Designing an antibody Fv against CHCHD7

The binder covers a largely helical surface of human coiled-coil-helix-coiled-coil-helix domain-containing protein 7 (CHCHD7), where aromatic and charged side chains lie beside a short loop.

Target sequence: MPSVTQRLRDPDINPCLSESDASTRCLDENNYDRERCSTYFLRYKNCRRFWNSIVMQRRKNGVKPFMPTAAERDEILRAVGNMPY

Starting Fv: VH: EVQLVESGAEVKKPGSSVKVSCKASGGTFSDYAISWVRQAPGQGPEWMGMIIPMFGTAKYAQKFQGRVTITADDFAGTVYMELSSLRSEDTAMYYCAREDWSRYYYMDVWGKGTTVTVSS VL: QSVLTQPPSVSAAPGQKVTISCSGSSSNIGKNYVSWYQQLPGTAPKLLIYDNNKRPSGIPDRFSGSKSGTSATLGITGLQTGDEANYYCGTWDRSLSAGVVFGGGTKLTVL

Structure prediction before any mutation:
């Protein structure tokens, strides 16, 4: 299976892996009833929105990698204080 | 503006398989689902299934379960639909269509379609 | 046979109004939002109405949608010859074989 899911399973590439897994599990358990999964989708989207804003900031400042590594993301979340998603 | 482009038309023999690709112009499918919809001559659209590439999960219409496989290649920014055990009734125009996977099921961008013809 | 039922054809003169019905069941139209698609001759379908009654950007307000019970209706006013097309309704069906279902289509002729 030459799927791209291996890259999406890498936590340094996908900052929202646990949120996407929760969304997938909800869909599978509810026969793809999207209304029953809206809270999980919102958490995933908020996760993506937050990290995309960080990527935009790092691109403006020339900081690489643009997507922070898992360790860098832990530091960023500690600095924010409250979980932003 | 996003455009979806399917691979070229194909002529196939009964019993074989076909694999059609779908690529977004200038982008990826990161926040979207891709559905495959076919339309036989003179008939309405028929949903075959969908994939959410960021989740790596696919849902198939029951009619096609066991014959259709939908996959994604994030490196190529491409979604594939493979239909096996082809019959003459599979002759149709095949479309990929984009939808927001978290909203109600409507397809806001459609490819131009590609013809699959099954004949002996 | 299509899960959603539409009349096979409708016709009216330029400037007039038509409606196109779409009849389903409690597991599809009754519980889910309806979308409508326009397919001009030789082209792919194009989203016309979503969420029962909303228009995407670029769709003029002479196209309207509504839903009541297990039925949906597309309205087109101020008919133009360029509206001659096939029109399809679509929605999610929540039955055990859940998935997207479409109507068989309605051919609109503008005479």
């Amino acid at each position: 299976m030459p799927s791209v899911t291996q890259r999406l399973r890498d936590p340094d590439i996908n900052p929202c892996l646990s949120e996407s897994d929760a969304s997938t599990r909800c869909l599978d358990e509810n026969n793809y009833d999207r209304e029953r999964c809206s809270t999980y989708f919102l958490r995933y989207k908020n996760c993506r929105r937050f990290w995309n804003s960080i990527v935009m900031q790092r691109r403006k400042n020339g900081v690489k990698p643009f997507m922070p590594t898992a360790a860098e993301r832990d530091e960023i979340l500690r600095a924010v204080g409250n979980m932003p998603y | 503006e996003v455009q979806l482009v399917e691979s070229g038309a194909e002529v196939k023999k009964p019993g074989s398989s076909v694999k059609v690709s779908c690529k977004a112009s200038g982008g990826t499918f990161s926040d979207y689902a891709i559905s495959w919809v076919r339309q036989a001559p003179g008939q309405g659209p028929e949903w075959m299934g969908m994939i959410i590439p960021m989740f790596g999960t696919a849902k198939y219409a029951q009619k096609f379960q066991g014959r259709v496989t939908i996959t994604a290649d994030d490196f190529a920014g491409t979604v594939y639909m493979e239909l096996s055990s082809l019959r003459s009734e599979d002759t149709a125009m095949y479309y990929c269509a984009r939808e927001d996977w978290s909203r109600y099921y409507y397809m806001d961008v459609w490819g131009k379609g590609t013809t699959v013809t099954v004949s002996s | 046979q299509s899960v959603l039922t539409q009349p096979p054809s409708v016709s009216a003169a330029p400037g007039q109004k038509v409606t196109i019905s779409c009849s389903g069941s409690s597991s599809n139209i009754g519980k889910n939002y309806v979308s409508w698609y326009q397919q001009l001759p030789g082209t792919a379908p194009k989203l016309l109405i979503y969420d029962n009654n909303k228009r995407p950007s670029g769709i003029p307000d002479r196209f309207s949608g509504s839903k009541s019970g297990t039925s949906a209706t597309l309205g087109i006013t101020g008919l133009q010859t360029g509206d001659e097309a096939n029109y399809y309704c679509g929605t999610w069906d929540r039955s055990l074989s859940a998935g997207v279902v479409f109507g068989g289509g309605t051919k609109l002729t503008v005479l």

The structures here are all modeled, so every effect on binding is a prediction rather than a measurement. Numbering runs sequentially along each chain; binder residues are marked VH or VL, and unmarked residues are the target's.

Round 1 puts isoleucine in place of VH Met54, which grazes Ser20, Tyr44 and Arg48 from CDR-H2, and lysine in place of VH Arg103, which makes a backbone hydrogen bond to Arg34 from CDR-H3. What follows?

The design is a better predicted binder and becomes the current lead. VH Ile54 rests against Tyr44 and VH Lys103 keeps the backbone bond, though VH Phe55 leaves Leu27. The branched isoleucine may fit the ring more snugly, but neither swap is tested alone.

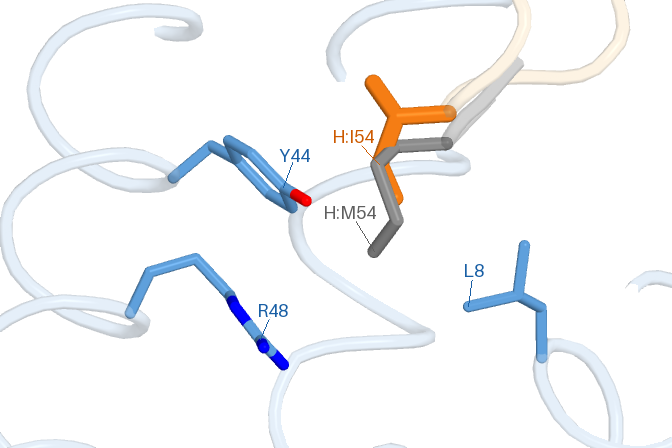
Isoleucine (orange) in place of VH Met54 (gray), with target Leu8, Tyr44 and Arg48 (blue). The close-ups each come from a single predicted structure, whose polar contacts are dashed; a bond that most other predictions lack is treated as absent in the text.

What happens in round 2, with glycine in place of VH Tyr106, asparagine in place of VL Lys31 and tyrosine in place of VL Ser35, all positions without steady target contact?

Predicted binding is about the same, so the current lead stays. The new residues also make no steady contact, while CDR-H3 trades some hydrogen bonds for packing against Arg34.

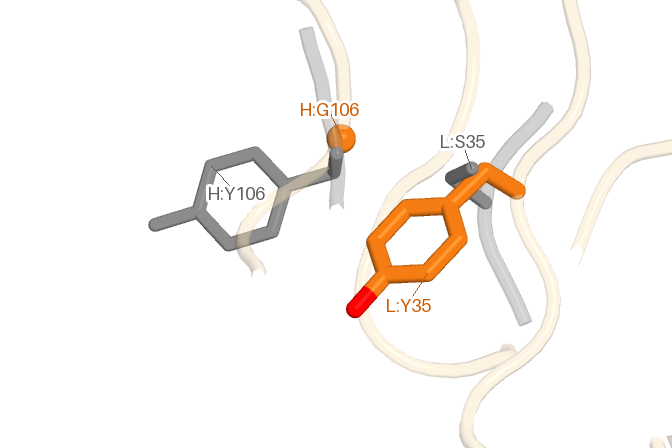
Glycine in place of VH Tyr106 and tyrosine in place of VL Ser35.

Round 3 tries tyrosine in place of VH Met50, which lies against Tyr32; lysine in place of VL Arg94, salt-bridged to Asp33 and Glu35 but near Arg36; and arginine in place of VL Ala98, which brushes Asn31. How does it fare?

It is a far poorer predicted binder. VH Tyr50 touches Tyr32 and bonds to Arg34, VL Lys94 keeps both bridges, and VL Arg98 finds no partner. Neighboring hydrogen bonds to Asn31, Tyr32 and Glu35 disappear, suggesting that added bulk unsettles the fit around the target loop.

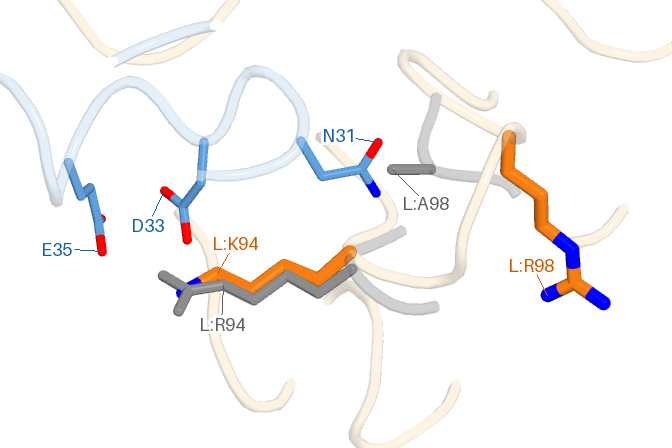
Lysine in place of VL Arg94 and arginine in place of VL Ala98, with Asn31, Asp33 and Glu35.

Round 4 places aspartate at VH Ser30 and asparagine at both VL Lys31 and VL Ser97, none of which steadily touches the target. What is the effect?

Predicted binding hardly moves, and the swaps are dropped. The replacements likewise stay clear of the target.

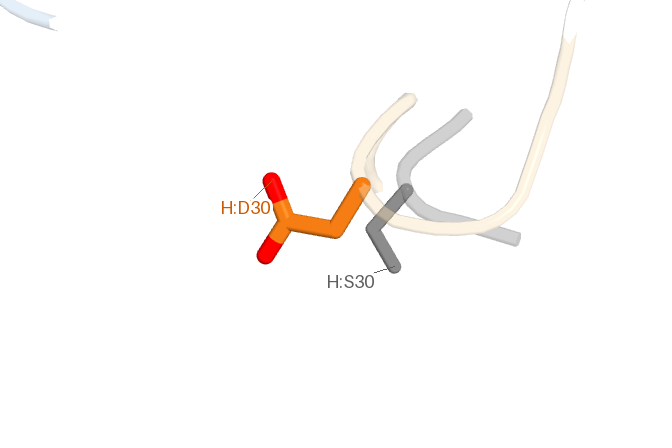
Aspartate in place of VH Ser30.

Round 5 has leucine in place of VH Ile54, which contacts Tyr44; glutamate in place of VH Ser102, which touches Phe41 and bonds to Lys45; and asparagine in place of the noncontacting VL Lys31. What results?

A far poorer predicted binder results. VH Leu54 still meets Tyr44 and VH Glu102 forms a salt bridge with Lys45, but VH Trp101 loses Lys45 and the bonds to Arg34 rearrange. The longer glutamate may displace CDR-H3 despite its complementary charge.

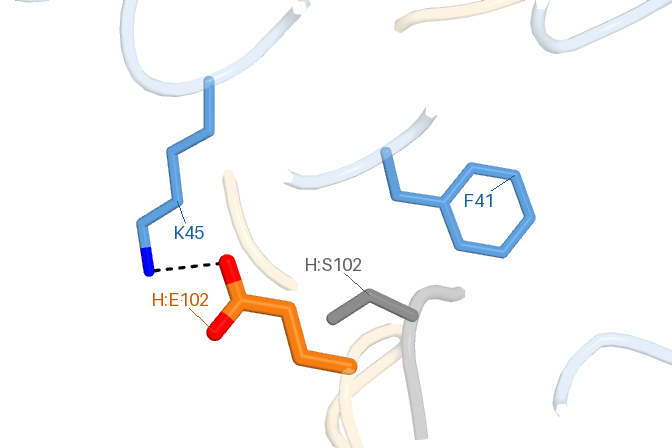
Glutamate in place of VH Ser102, with Phe41 and Lys45.

Round 6 brings tyrosine in place of VH Lys103, backbone-bonded to Arg34, and, at noncontacting positions, aspartate in place of VH Gly56 and arginine in place of VL Lys31. How does it compare?

This is a poorer predicted binder. VH Asp56 grazes Thr5, VH Tyr103 only brushes Arg34, and VH Tyr104 loses Glu35. A looser CDR-H3 hold on Arg34 and Glu35 is a plausible cause.

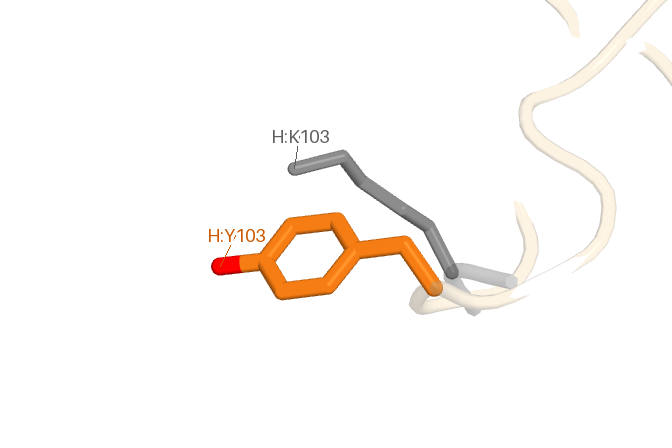
Tyrosine in place of VH Lys103.

Round 7 puts threonine in place of VH Ser102, the partner of Phe41 and Lys45. At noncontacting positions, it adds tyrosine in place of VH Gly27, aspartate in place of VH Gly56, arginine in place of VL Lys31 and histidine in place of VL Ser35. What do they do together?

They give a slightly better predicted binder, now the current lead. VH Asp56 hydrogen-bonds to Thr5, VH Thr102 keeps Phe41 without the Lys45 bond, and the rest make no steady contact. No single swap can take the credit.

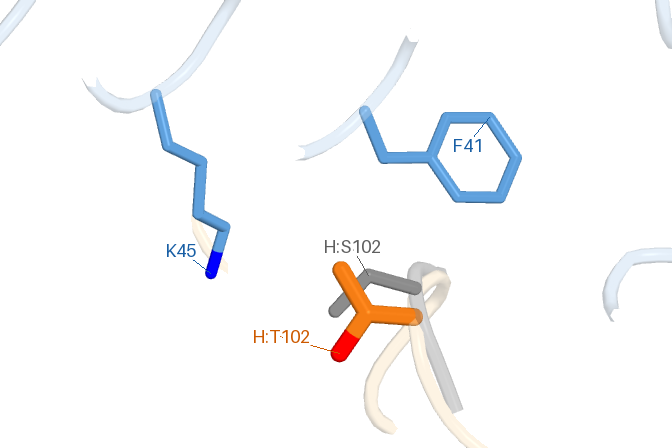
Threonine in place of VH Ser102, with Phe41 and Lys45.

What comes of round 8, with glycine in place of the noncontacting VH Tyr27, serine in place of VH Thr102 against Phe41, and tyrosine in place of VH Lys103, backbone-bonded to Arg34?

The design is a far poorer predicted binder. VH Ser102 regains Lys45, but VH Tyr103 loses the Arg34 bond and VH Tyr105 shifts its own to that residue's backbone. Round 6 shares both changes, which casts suspicion on the bulky ring at VH 103.

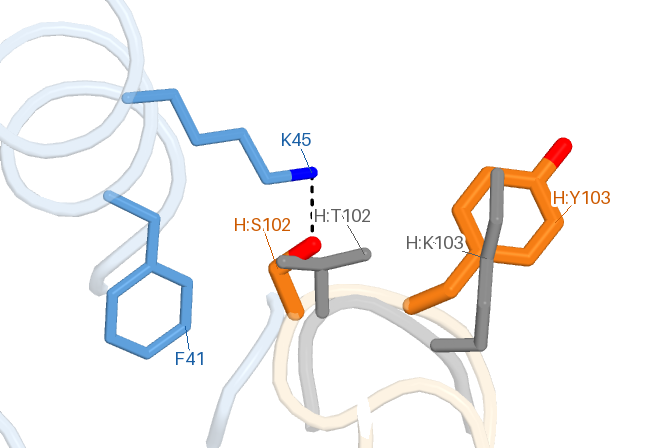
Serine in place of VH Thr102 and tyrosine in place of VH Lys103, with Phe41 and Lys45.

Round 9 tests only serine in place of VH Asp31, a CDR-H1 residue skimming Lys45. What changes?

The swap makes a poorer predicted binder. Serine has no steady contact, and packing on Phe41 and Thr24 is lost despite gains elsewhere. The aspartate's charge probably suits the basic patch of Lys45 and Arg48, its salt-bridge partner in the starting design.

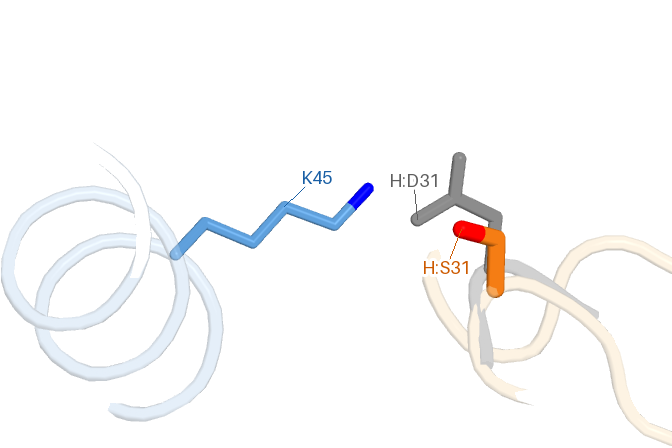
Serine in place of VH Asp31, with Lys45.

Round 10 restores glycine in place of the noncontacting VH Tyr27, glycine in place of VH Asp56, bonded to Thr5, and serine in place of VH Thr102, against Phe41. Where does that leave the design?

It is a slightly better predicted binder and takes over as the current lead, retaining VL Arg31 and VL His35. The Thr5 bond goes and VH Ser102 bonds to Lys45 again, though that trade, the reverse of round 7, does not explain the gain.

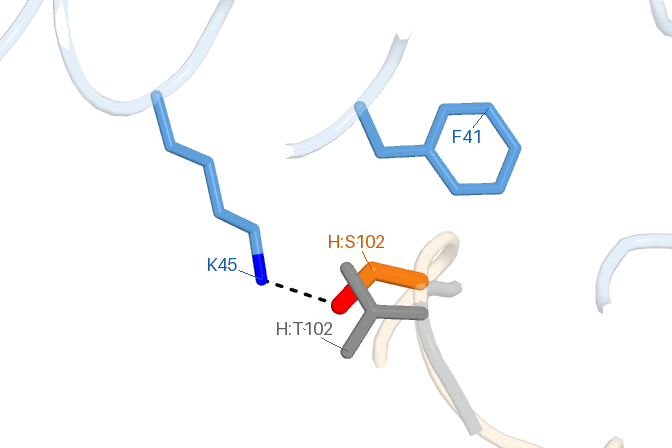
Serine in place of VH Thr102, with Phe41 and Lys45.

In CDR-H2, VH Thr57 sits against Thr24 and Tyr32 and hydrogen-bonds to the latter. What does asparagine in its place do in round 11?

It yields a slightly poorer predicted binder. Asparagine keeps those partners and adds a bond to Asp28, but VH Phe55 loses Phe41 and VH Lys103 loses its Arg34 bond. Those shifts may outweigh the added polar contact.

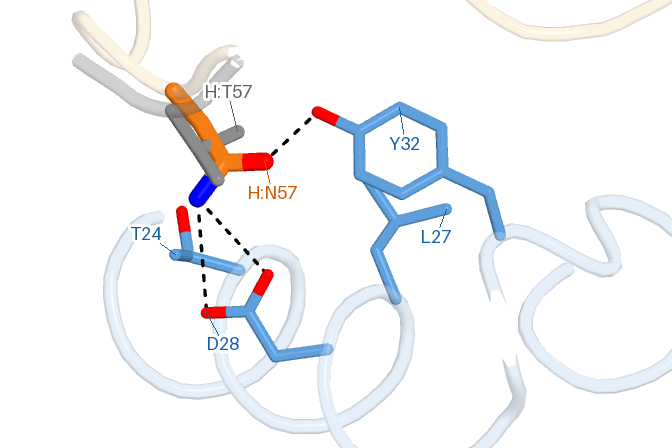
Asparagine in place of VH Thr57, with Thr24, Leu27, Asp28 and Tyr32.

Round 12 combines lysine in place of VH Thr57, on Thr24 and Tyr32; aspartate in place of VH Glu99, salt-bridged to Arg34; and asparagine in place of the noncontacting VL His35. How does this set perform?

The combination is a poorer predicted binder. VH Lys57 pairs with Asp28 but gives up the Tyr32 hydrogen bond, and VH Phe55 leaves Phe41. VH Asp99 still reaches Arg34, perhaps with some strain because it is shorter.

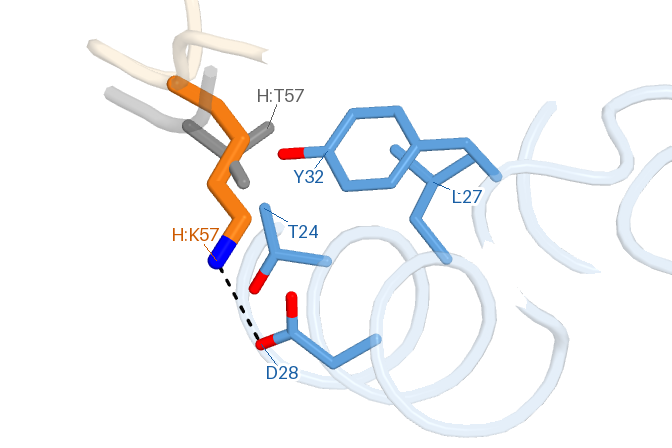
Lysine in place of VH Thr57, with Thr24, Leu27, Asp28 and Tyr32.

What about round 13, with aspartate in place of VH Gly56, phenylalanine in place of VH Tyr106 and tyrosine in place of VL Ser97, all noncontacting positions?

It is a comparable predicted binder, and the current lead stands. Only VH Asp56 reaches the target, and its bond to Thr5 appears to add little.

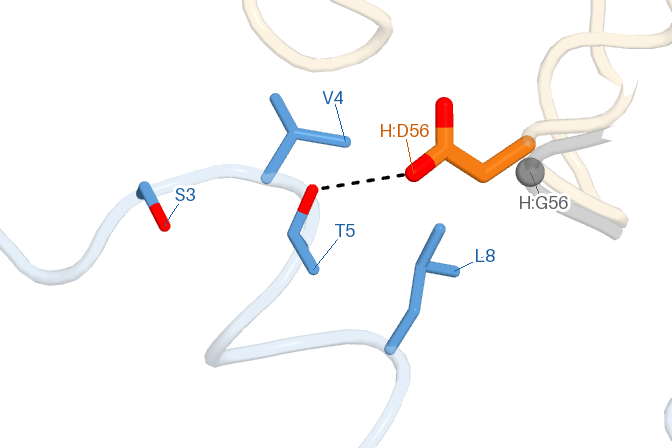
Aspartate in place of VH Gly56, with Ser3, Val4, Thr5 and Leu8.

Round 14 uses lysine in place of VH Thr57, on Thr24 and Tyr32; tryptophan in place of VH Tyr104, against Glu35; and asparagine in place of the noncontacting VL His35. What is the outcome?

Predicted binding is roughly level, and nothing carries forward. VH Lys57 bridges to Asp28 and VH Trp104 makes a backbone bond to Arg34, possibly offsetting contacts lost with Asn31, Tyr32 and Phe41.

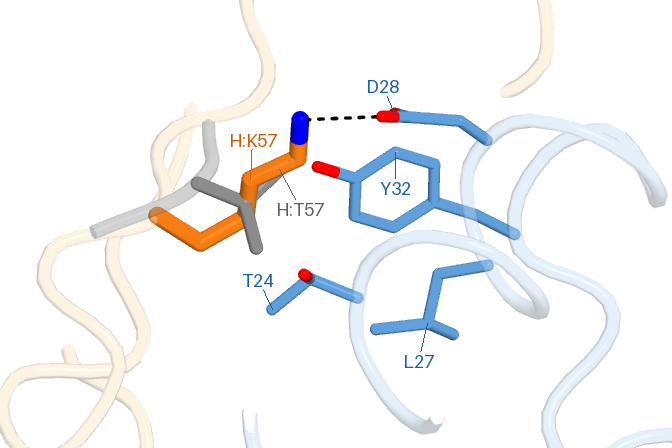
Lysine in place of VH Thr57, with Thr24, Leu27, Asp28 and Tyr32.

How does round 15 fare, with just lysine in place of VH Thr57, on Thr24 and Tyr32, and aspartate in place of VH Glu99, paired with Arg34?

The pair makes a slightly poorer predicted binder. The new residues bridge to Asp28 and Arg34, but the Tyr32 hydrogen bond and the contact of VH Phe55 with Phe41 vanish. The decline is milder than in round 12, hinting that keeping VL His35 helps indirectly.

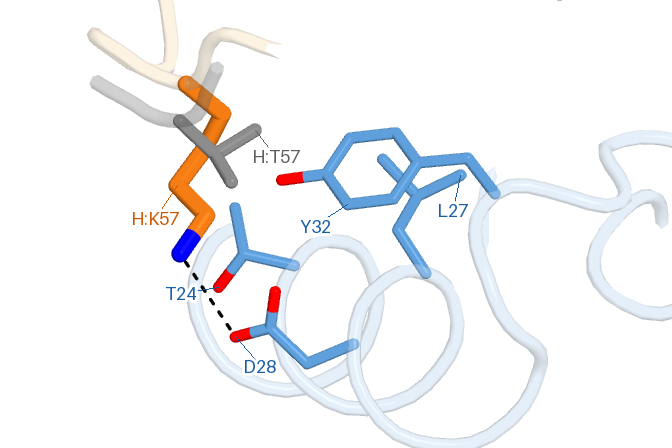
Lysine in place of VH Thr57, with Thr24, Leu27, Asp28 and Tyr32.

The best design is that of round 10, a far better predicted binder than the start. It carries VH Ile54, VH Lys103, VL Arg31 and VL His35; contacts do not explain the contribution of the two VL swaps.

Final sequence: VH: EVQLVESGAEVKKPGSSVKVSCKASGGTFSDYAISWVRQAPGQGPEWMGMIIPIFGTAKYAQKFQGRVTITADDFAGTVYMELSSLRSEDTAMYYCAREDWSKYYYMDVWGKGTTVTVSS VL: QSVLTQPPSVSAAPGQKVTISCSGSSSNIGRNYVHWYQQLPGTAPKLLIYDNNKRPSGIPDRFSGSKSGTSATLGITGLQTGDEANYYCGTWDRSLSAGVVFGGGTKLTVL

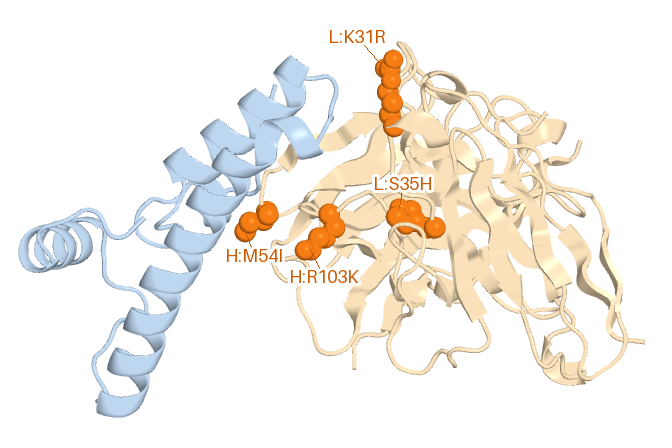
The final complex, with the target pale blue, the binder pale orange and side chains that differ from the start as orange spheres.

The predictions favor hydrophobic side chains over Phe41 and Tyr44, supplied by VH Ile54, VH Phe55 and VH Trp101, and a close fit around Tyr32 from VH Met50, VH Thr57, VH Lys59 and VL Trp92. Arg34 is best held by acidic VH Glu99, aromatic VH Tyr105 and the CDR-H3 backbone, with lysine at VH 103. Small, polar VH Ser102 and acidic VH Asp31 suit the Lys45 region, while basic VL Arg94 complements Asp33 and Glu35.

They disfavor removing the charge at VH 31 and, judging from combined swaps, tyrosine at VH 50 or VH 103, glutamate at VH 102 and a shorter acid at VH 99. An added hydrogen bond or salt bridge is not expected to help when it disturbs the contacts already there.